The target is an EfeO-type cupredoxin-like domain-containing protein from Bacillales.

Target sequence: MHFRRFKLLGYPFLSLVMITGLLVMHHSIQVHTYFPAATRTQTVTISSAGFLPNRITVREGDLVSLMIVNTDLKPHNLAIHELKIASSELKPSQSALLQFSARKKGSYAFVSDTPGYPETGFQGMLIIQ

Starting nanobody, numbered sequentially along the chain: QVQLQESGGGLVQAGDSLRLSCAASGRTSSITRMGWFRQAPGKEREFVAGIEVESGSTHYADFVKGRFTISRDNVKNTVYLQMNSLKPEDTAVYYCAAISVSLIGGLPSVKLYWGQGTQVTVSS

This is the structural model for those sequences.
């Protein structure tokens, strides 16, 4: 009989590999938890000329916190459709906080779409690297 | 503090013109945008026109484009709304608005100021 459930009886061997892997992962996790994922805070101003900044770079694993402030006389928002996140509509002088985890590397367009479609001139790029 | 005072409202007939004025006083150096809103009875206040102080760039709501013109006298800190070809549906209280932007502790502090409003009534 060549196929036995001896893998369970090889528990010390599997435990050693798991313990060694857990220790390596634990040290990697401890190194990561000793340097926790950074909080990336950015103020984004919306004016009649668009977003400032219109290019935001963050690292994969960051907790991103965007403080969005509308300095225009028209309502606007900030939406990142590929990530399925958006701020509320901001009337003149209103601000909102938009928070999310930067989970996947890539480039993601953000827009103002308060009229139900992307507004011309209100485009930016979130870069997760 | 910024104070805004409108003038130039009144009763006119359809097809007539009016010019609204709004004088800004107080701490006007931080004003970056000025403009006009209107509110008809039972409706929300809506944007009409705006002007960027530094560049002079203008923006209009779709419903007034081509009939109204916003302009600014920088020396007097006064904005104007020239309203031509007035229609009964333009009947509203017109409000001057100003956006002030300053930095407090490195963070933008944005304030919106309103005038008291001036009534425009357009009869058919």
């Amino acid at each position: 009989m060549h196929f036995r459930r001896f893998k369970l009886l090889g528990y010390p061997f599997l435990s050693l590999v798991m313990i060694t892997g857990l220790l390596v992962m634990h040290h990697s996790i401890q190194v990561h938890t000793y340097f926790p994922a950074a909080t990336r805070t950015q103020t984004v101003t919306i004016s009649s000329a668009g977003f400032l900044p219109n290019r935001i770079t963050v690292r994969e694993g960051d907790l991103v916190s965007l403080m969005i402030v509308n300095t225009d006389l028209k309502p606007h928002n900030l939406a990142i459709h590929e990530l399925k996140i958006a701020s509320s509509e901001l009337k003149p002088s209103q601000s909102a906080l938009l928070q999310f985890s930067a989970r996947k590397k890539g480039s993601y367009a953000f827009v103002s779409d308060t009229p139900g479609y992307p507004e011309t001139g209100f485009q930016g790029m979130l870069i997760i690297q | 503090q910024v104070q805004l005072q409108e003038s130039g409202g009144g009763l006119v007939q359809a097809g007539d013109s009016l010019r609204l004025s709004c004088a800004a006083s107080g701490r006007t150096s931080s004003i970056t945008r000025m403009g006009w809103f209107r509110q008809a009875p039972g409706k929300e206040r809506e944007f009409v026109a705006g002007i960027e102080v530094e560049s002079g760039s203008t923006h209009y709501a779709d419903f007034v484009k081509g009939r109204f013109t916003i302009s600014r006298d920088n020396v007097k800190n006064t904005v104007y709304l020239q309203m031509n070809s007035l229609k009964p549906e333009d009947t509203a209280v017109y409000y001057c608005a100003a956006i002030s932007v300053s930095l407090i502790g490195g963070l933008p502090s944005v304030k919106l100021y309103w005038g008291q409003g001036t009534q425009v009534t357009v009869s058919s």

All structures here are computed, and each change in binding reflects how a prediction rates the variant's interface, not a measurement.

## Trial 1: positions 35, 99, 110 and 112

What happens when the binder takes G35Y in CDR1 together with I99K, V110Y and L112R in CDR3?

Result: Predicted binding is reduced. In the parent sequence, here the starting nanobody, G35 grazes target L73 and I99 rests against target T71 and L73. Binder V110 meets target V69, T71 and S93, while binder L112 covers target P92. The variant cannot be placed with confidence, so its contacts are unknown. Added bulk and charge may disrupt this largely nonpolar patch, but no single substitution can be blamed. None is kept.

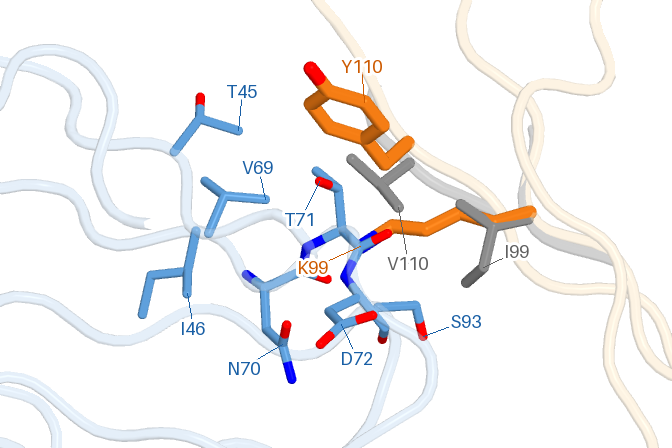
V110Y and I99K laid onto the parent's pose near target V69, T71, D72 and S93, with old side chains gray, new ones orange and target residues blue. Here and below, any dashes link polar atoms that lie close in one sampled model; some don't hold up in repeat predictions, and the text doesn't count them.

## Trial 2: positions 52, 99, 110 and 112

How does the binder fare with E52D in CDR2 plus I99L, V110Y and L112G in CDR3?

Result: Computed binding goes down. Binder E52, which only brushes target S48, becomes shorter, and glycine removes the side chain that lay against target P92. Tyrosine again replaces the compact valine at 110, while position 99 stays aliphatic. With no reliable pose, these effects cannot be separated, and the parent sequence stands.

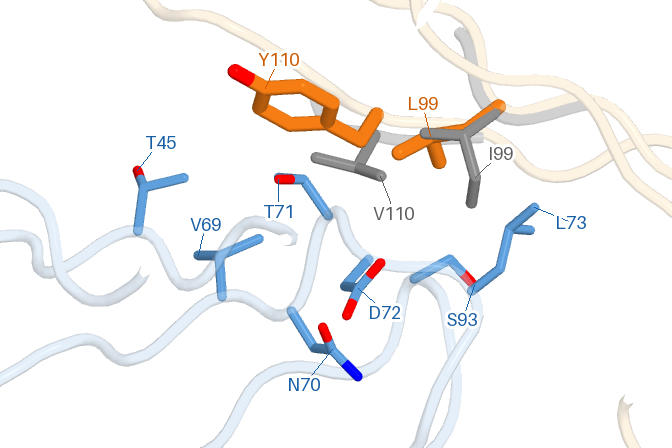
V110Y and I99L superimposed on the parent's pose, near target V69, T71, L73 and S93.

## Trial 3: position 111

What does K111Y, in CDR3, do alone?

Result: The predicted effect is negative. Binder K111 makes only glancing contact with target S93, and the tyrosine variant has no dependable pose. So faint a contact does not explain the loss, though a change between V110 and L112 could disturb how the loop presents them. Lysine stays.

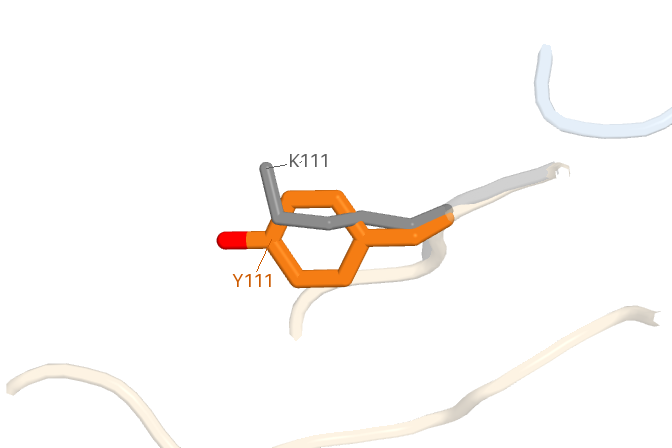
K111Y laid onto the parent's pose, with no target residue near enough to draw.

## Trial 4: position 99

What follows from I99V in CDR3?

Result: Predicted binding is reduced. Binder I99 lies against T71 and L73 in a target loop. Valine keeps the branched, nonpolar character with one carbon fewer, yet the model no longer settles on an arrangement of the two proteins. The shorter side chain may fail to fill the space beside that loop. The substitution is dropped.

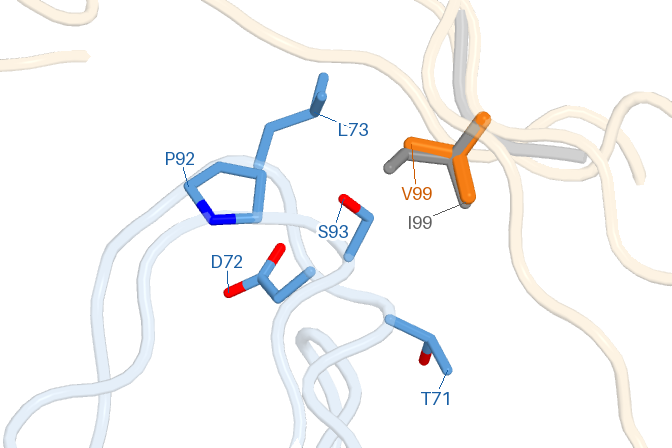
I99V overlaid on the parent's pose beside target T71, D72 and L73.

## Trial 5: position 59

How does H59S in CDR2 affect the design?

Result: Computed binding goes up by a large margin. The histidine sat against target S48, whereas the smaller serine leaves that residue and just skims target K74. Meanwhile binder E52 gains a hydrogen bond to target S48. Removing the ring may let the glutamate reach the serine hydroxyl in this setting, so the benefit could be indirect. H59S enters the parent sequence.

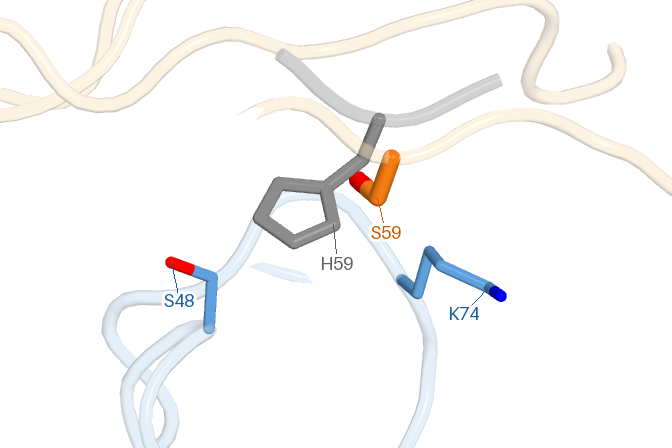
H59S with target S48 and K74.

## Trial 6: position 52

What is the effect of E52Y in CDR2?

Result: It is strongly negative for predicted binding. The substitution removes the glutamate that hydrogen bonds to target S48, and the complex becomes too uncertain to read. This particular parent may depend on that bond, or may not accommodate a ring beside its other side chains. E52 is retained.

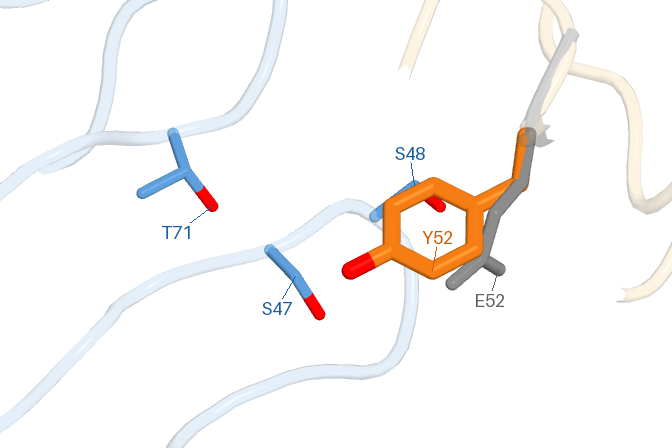
E52Y placed on the parent's pose near target S47, S48 and T71.

## Trial 7: positions 107, 108, 110 and 112

What comes of combining L107F, P108E, V110I and L112G in CDR3?

Result: Predicted binding is greatly reduced. In the parent sequence, L107 lightly touches target T43 and P108 rests on it. Binder V110 lies across target V69, T71 and S93, and binder L112 grazes target L73, P92 and S93. No trustworthy pose emerges for the variant. Losing a rigid proline and adding a flexible glycine could loosen the loop where it meets the target's strands, though no substitution is isolated. All four are discarded.

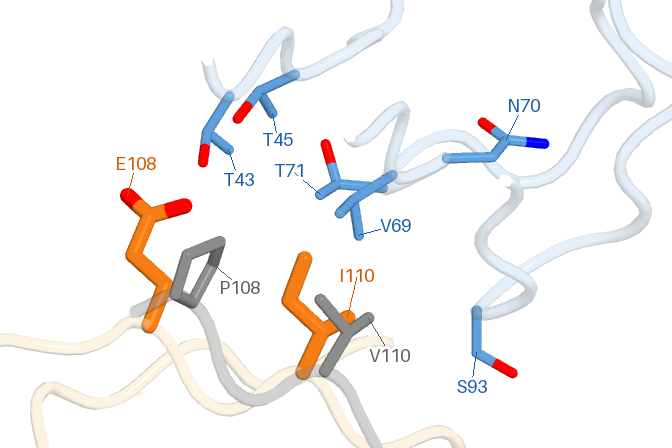
V110I and P108E laid onto the parent's pose near target T43, V69, T71 and S93.

## Trial 8: position 33

What happens with R33E in CDR1?

Result: Predicted binding is improved. The arginine formed a salt bridge with target D72, hydrogen bonded to target S48 and lay against target D72 and L73. Glutamate gives up the first two interactions and puts a negative charge near D72, which would normally be unfavorable. However, it keeps contact with target L73 and adds a hydrogen bond to that residue's backbone. A side chain less bulky than arginine may fit this loop better, enough to outweigh the lost charge pair. R33E is carried forward.

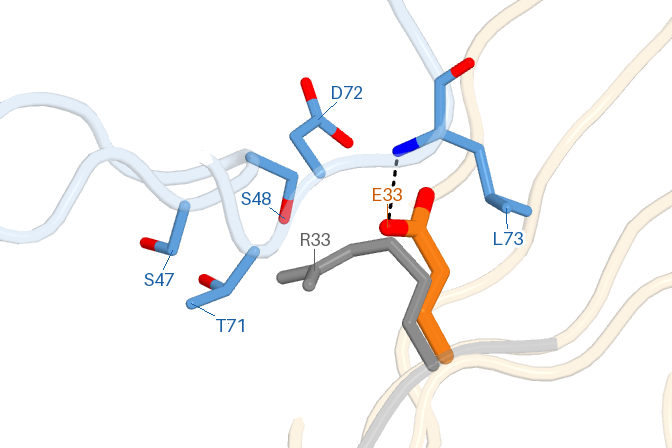
R33E with target S48, D72 and L73.

## Trial 9: position 52

How does E52Y behave in a parent sequence that carries E33?

Result: Predicted binding is essentially unchanged. The tyrosine leans against target S48, replacing the glutamate's hydrogen bond with surface contact. In the binder's framework, F37 gains contact with target P92, and E44 forms a salt bridge with target K91. The same substitution was very costly in trial 6, and only position 33 differs, so tolerance for the ring appears to depend on that residue. Without a gain, E52Y is not kept here.

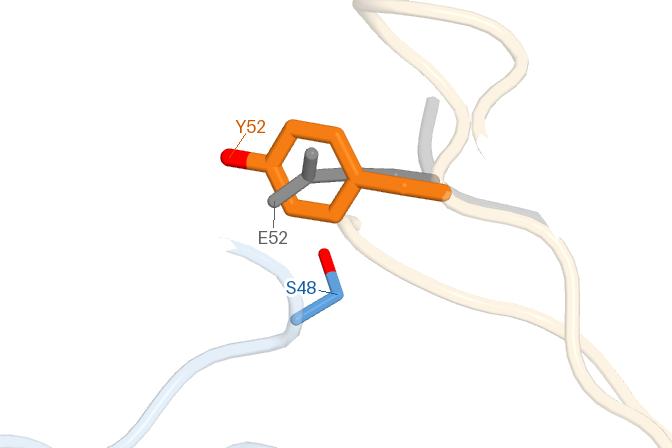
E52Y beside target S48.

## Trial 10: position 101

What does V101Y in CDR3 do?

Result: Computed binding stays about level. Valine and tyrosine both rest against target T71, and the larger side chain finds no new partner. The position seems to have spare room without rewarding extra bulk. Valine remains.

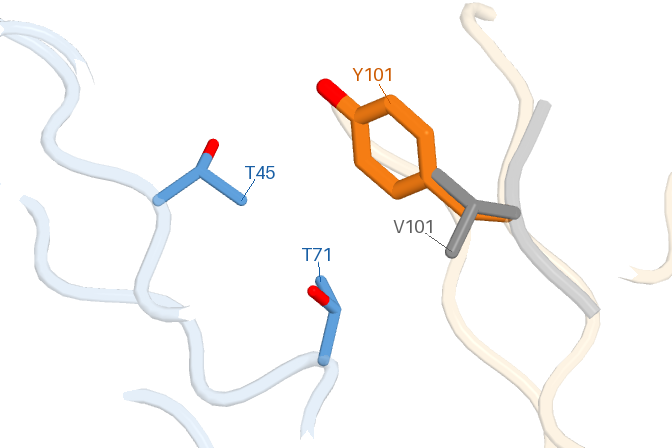
V101Y near target T45 and T71.

## Trial 11: position 99

How does the design respond to I99H in CDR3?

Result: Computed binding goes down sharply. Isoleucine offered a nonpolar surface to target T71 and L73, and with histidine the binder's placement is unresolved. A flat, polar ring probably fits poorly here and may lack partners for its nitrogens. Together with I99V, this suggests that both size and chemistry matter. The parent sequence is left as it is.

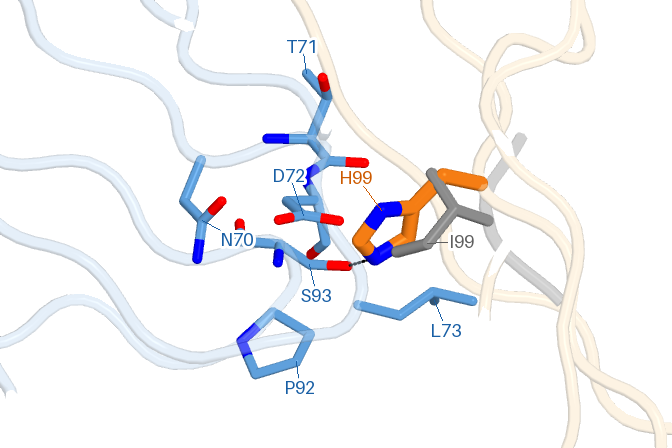
I99H near target T71, D72, L73 and P92.

## Trial 12: position 33

What follows from the charge reversal E33K in CDR1?

Result: The predicted effect is neutral. Lysine forms a salt bridge with target D72 and lies along target D72 and L73, but loses the glutamate's hydrogen bond to the L73 backbone. Since opposite charges do about equally well, charge alone does not seem to decide this position. Both residues keep the L73 contact and are less bulky than arginine. E33 stays.

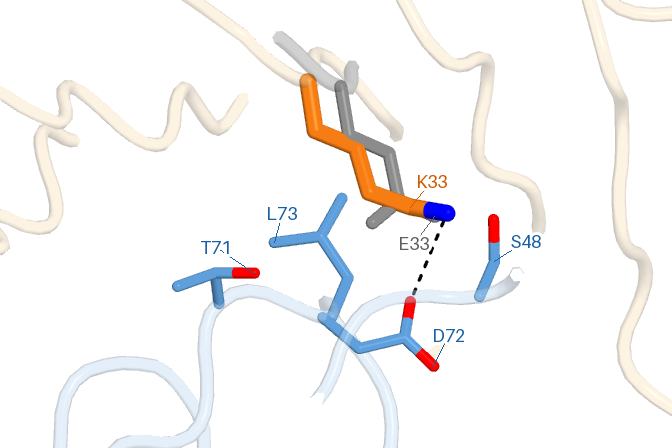
E33K with target D72 and L73.

## Trial 13: position 99

What does I99L in CDR3 do on its own?

Result: The predicted effect is positive. Leucine keeps the isoleucine's contacts with target T71 and L73 and also reaches target D72. Elsewhere, binder E44 gains a salt bridge with target K91. Leucine has the same size as isoleucine but branches farther from the backbone, which may match this loop more closely. Its presence in the unsuccessful combination of trial 2 shows that a group's outcome need not apply to each member. I99L joins the parent sequence.

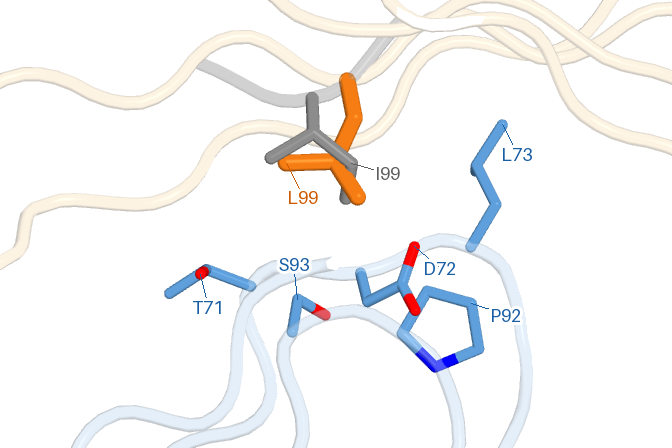
I99L with target T71, D72 and L73.

## Trial 14: position 53

What is the effect of V53W in CDR2?

Result: Predicted binding is about the same. Neither valine nor tryptophan makes lasting contact with the target. The neighboring binder residue E52 loses its hydrogen bond to target S48 at no evident cost, suggesting that this parent does not rely on it. V53W is set aside.

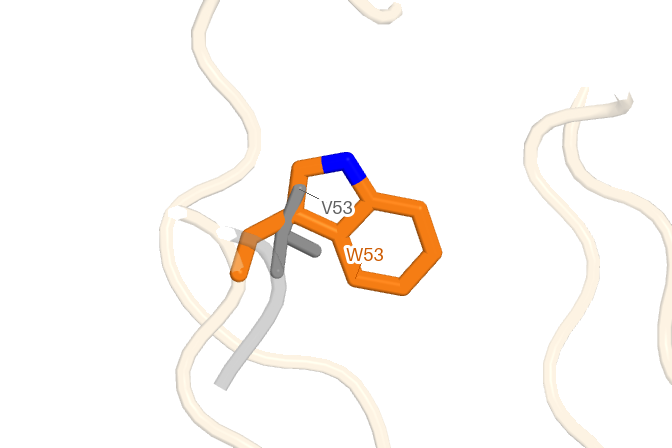
V53W, with no target residue close enough to appear.

## Trial 15: position 35

How does G35N in CDR1 fare?

Result: Predicted binding is much reduced. Binder G35 sits just within reach of target L73, and the asparagine variant yields no convincing pose. Having no side chain, glycine probably leaves room for that leucine, while an amide would crowd it with polar atoms. Glycine is kept.

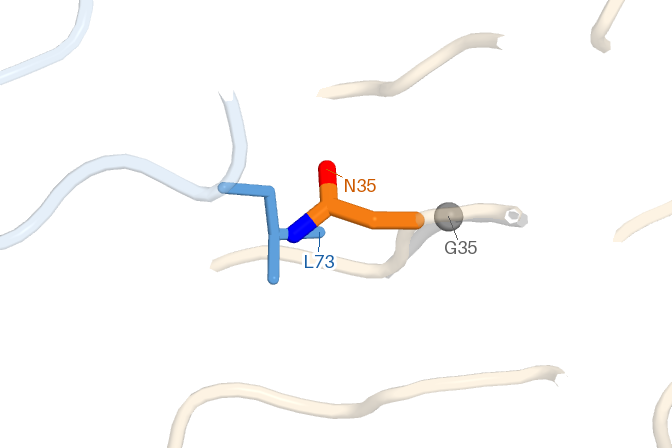
G35N superimposed on the parent's pose beside target L73.

## Trial 16: position 54

What happens with E54S in CDR2?

Result: Computed binding holds roughly steady. Neither residue engages the target consistently, which fits the lack of response to removing a charge here. The parent sequence keeps E54.

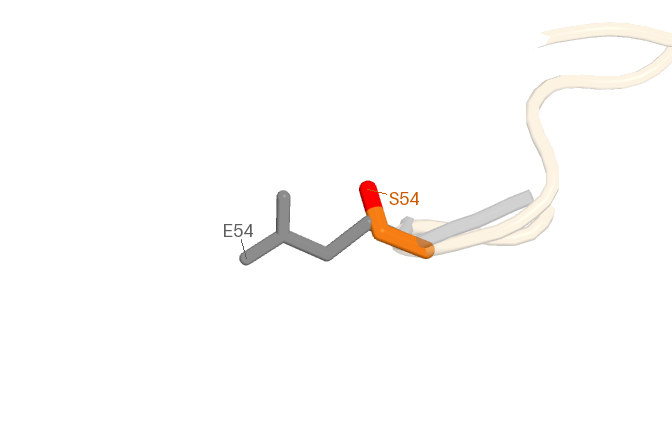
E54S, with no target residue within drawing range.

## Trial 17: position 35

What does G35F in CDR1 do?

Result: The predicted effect is strongly negative. Phenylalanine could in principle pair well with a leucine, but replacing the glycine next to target L73 again leaves the pose uncertain. Polar and nonpolar replacements both do badly, so lack of space is the likelier cause. G35 remains.

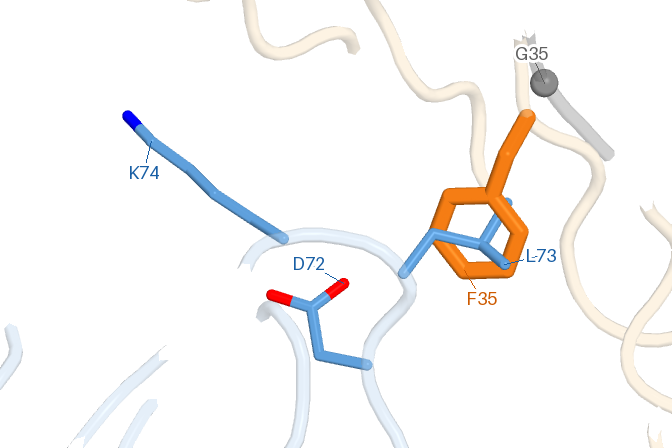
G35F laid onto the parent's pose near target D72, L73 and K74.

## Trial 18: positions 52, 53, 59 and 103

What comes of E52Y, V53W and S59H in CDR2 together with L103I in CDR3?

Result: Predicted binding is improved. Binder Y52 gives up the glutamate's hydrogen bond to target S48 but still lies against it, and now also touches and hydrogen bonds to target D72. The restored H59 brushes target D72 and K74, where serine had no persistent contact. Positions 53 and 103 stay off the target, while binder L107 settles against target T43.

The tyrosine's new bond is a plausible contributor, but no substitution can take the credit: E52Y and V53W were each neutral in their latest single trials. The return of histidine also suggests that the benefit of H59S depended on its surroundings. All four substitutions are kept.

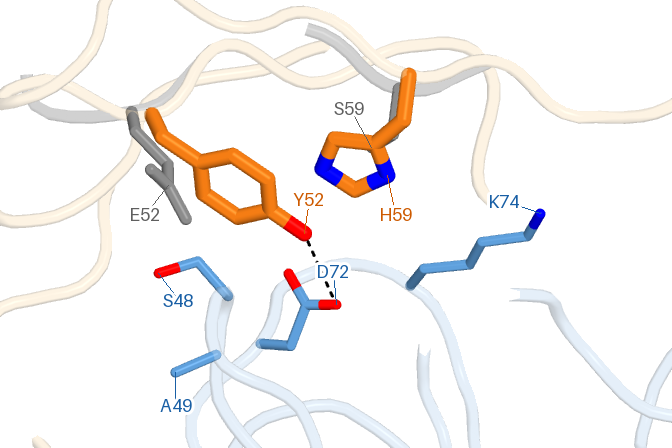
E52Y and S59H with target S48, D72 and K74.

## The resulting design

The best design overall is that of trial 18, which differs from the start by R33E, E52Y, V53W, I99L and L103I. Its predicted binding is greatly improved over the start, and its interface is modelled with confidence.

Final sequence: QVQLQESGGGLVQAGDSLRLSCAASGRTSSITEMGWFRQAPGKEREFVAGIYWESGSTHYADFVKGRFTISRDNVKNTVYLQMNSLKPEDTAVYYCAALSVSIIGGLPSVKLYWGQGTQVTVSS

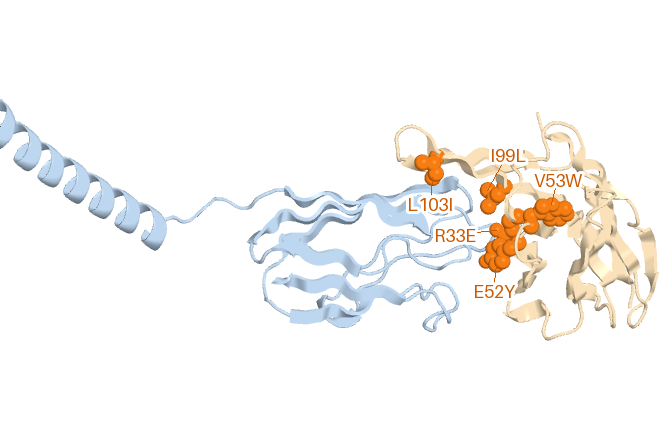
The whole final complex, with the target pale blue, the binder pale orange and side chains that differ from the start as orange spheres.

## What does this target want from a binder?

The predictions favor a close, mostly nonpolar fit around the target loop from T71 to P75. Target L73 is central, surrounded by binder E33, F37, F47 and L99. Leucine is the best residue tried at binder position 99, and glycine is preferred at 35. At 33, glutamate and lysine do similarly well, and glutamate outperforms arginine.

Along CDR3, the favored design keeps nonpolar residues, with V101 on target T71, L107 on T43, P108 on V69, V110 on T71 and S93, and L112 on P92. Binder F37 also meets target P92, and binder F47 extends to target K74 and P75. Polar links complete the interface, joining binder Y52 to target D72, binder E44 to target K91, and binder D62 to target Y117. The best choices at binder positions 52 and 59 appear to depend on their neighbors.

The predictions argue against adding a side chain at 35, using valine or histidine at 99, placing tyrosine at 111, or making the tested combinations that alter both V110 and L112. Single substitutions at 53, 54 and 101 make little difference to computed binding.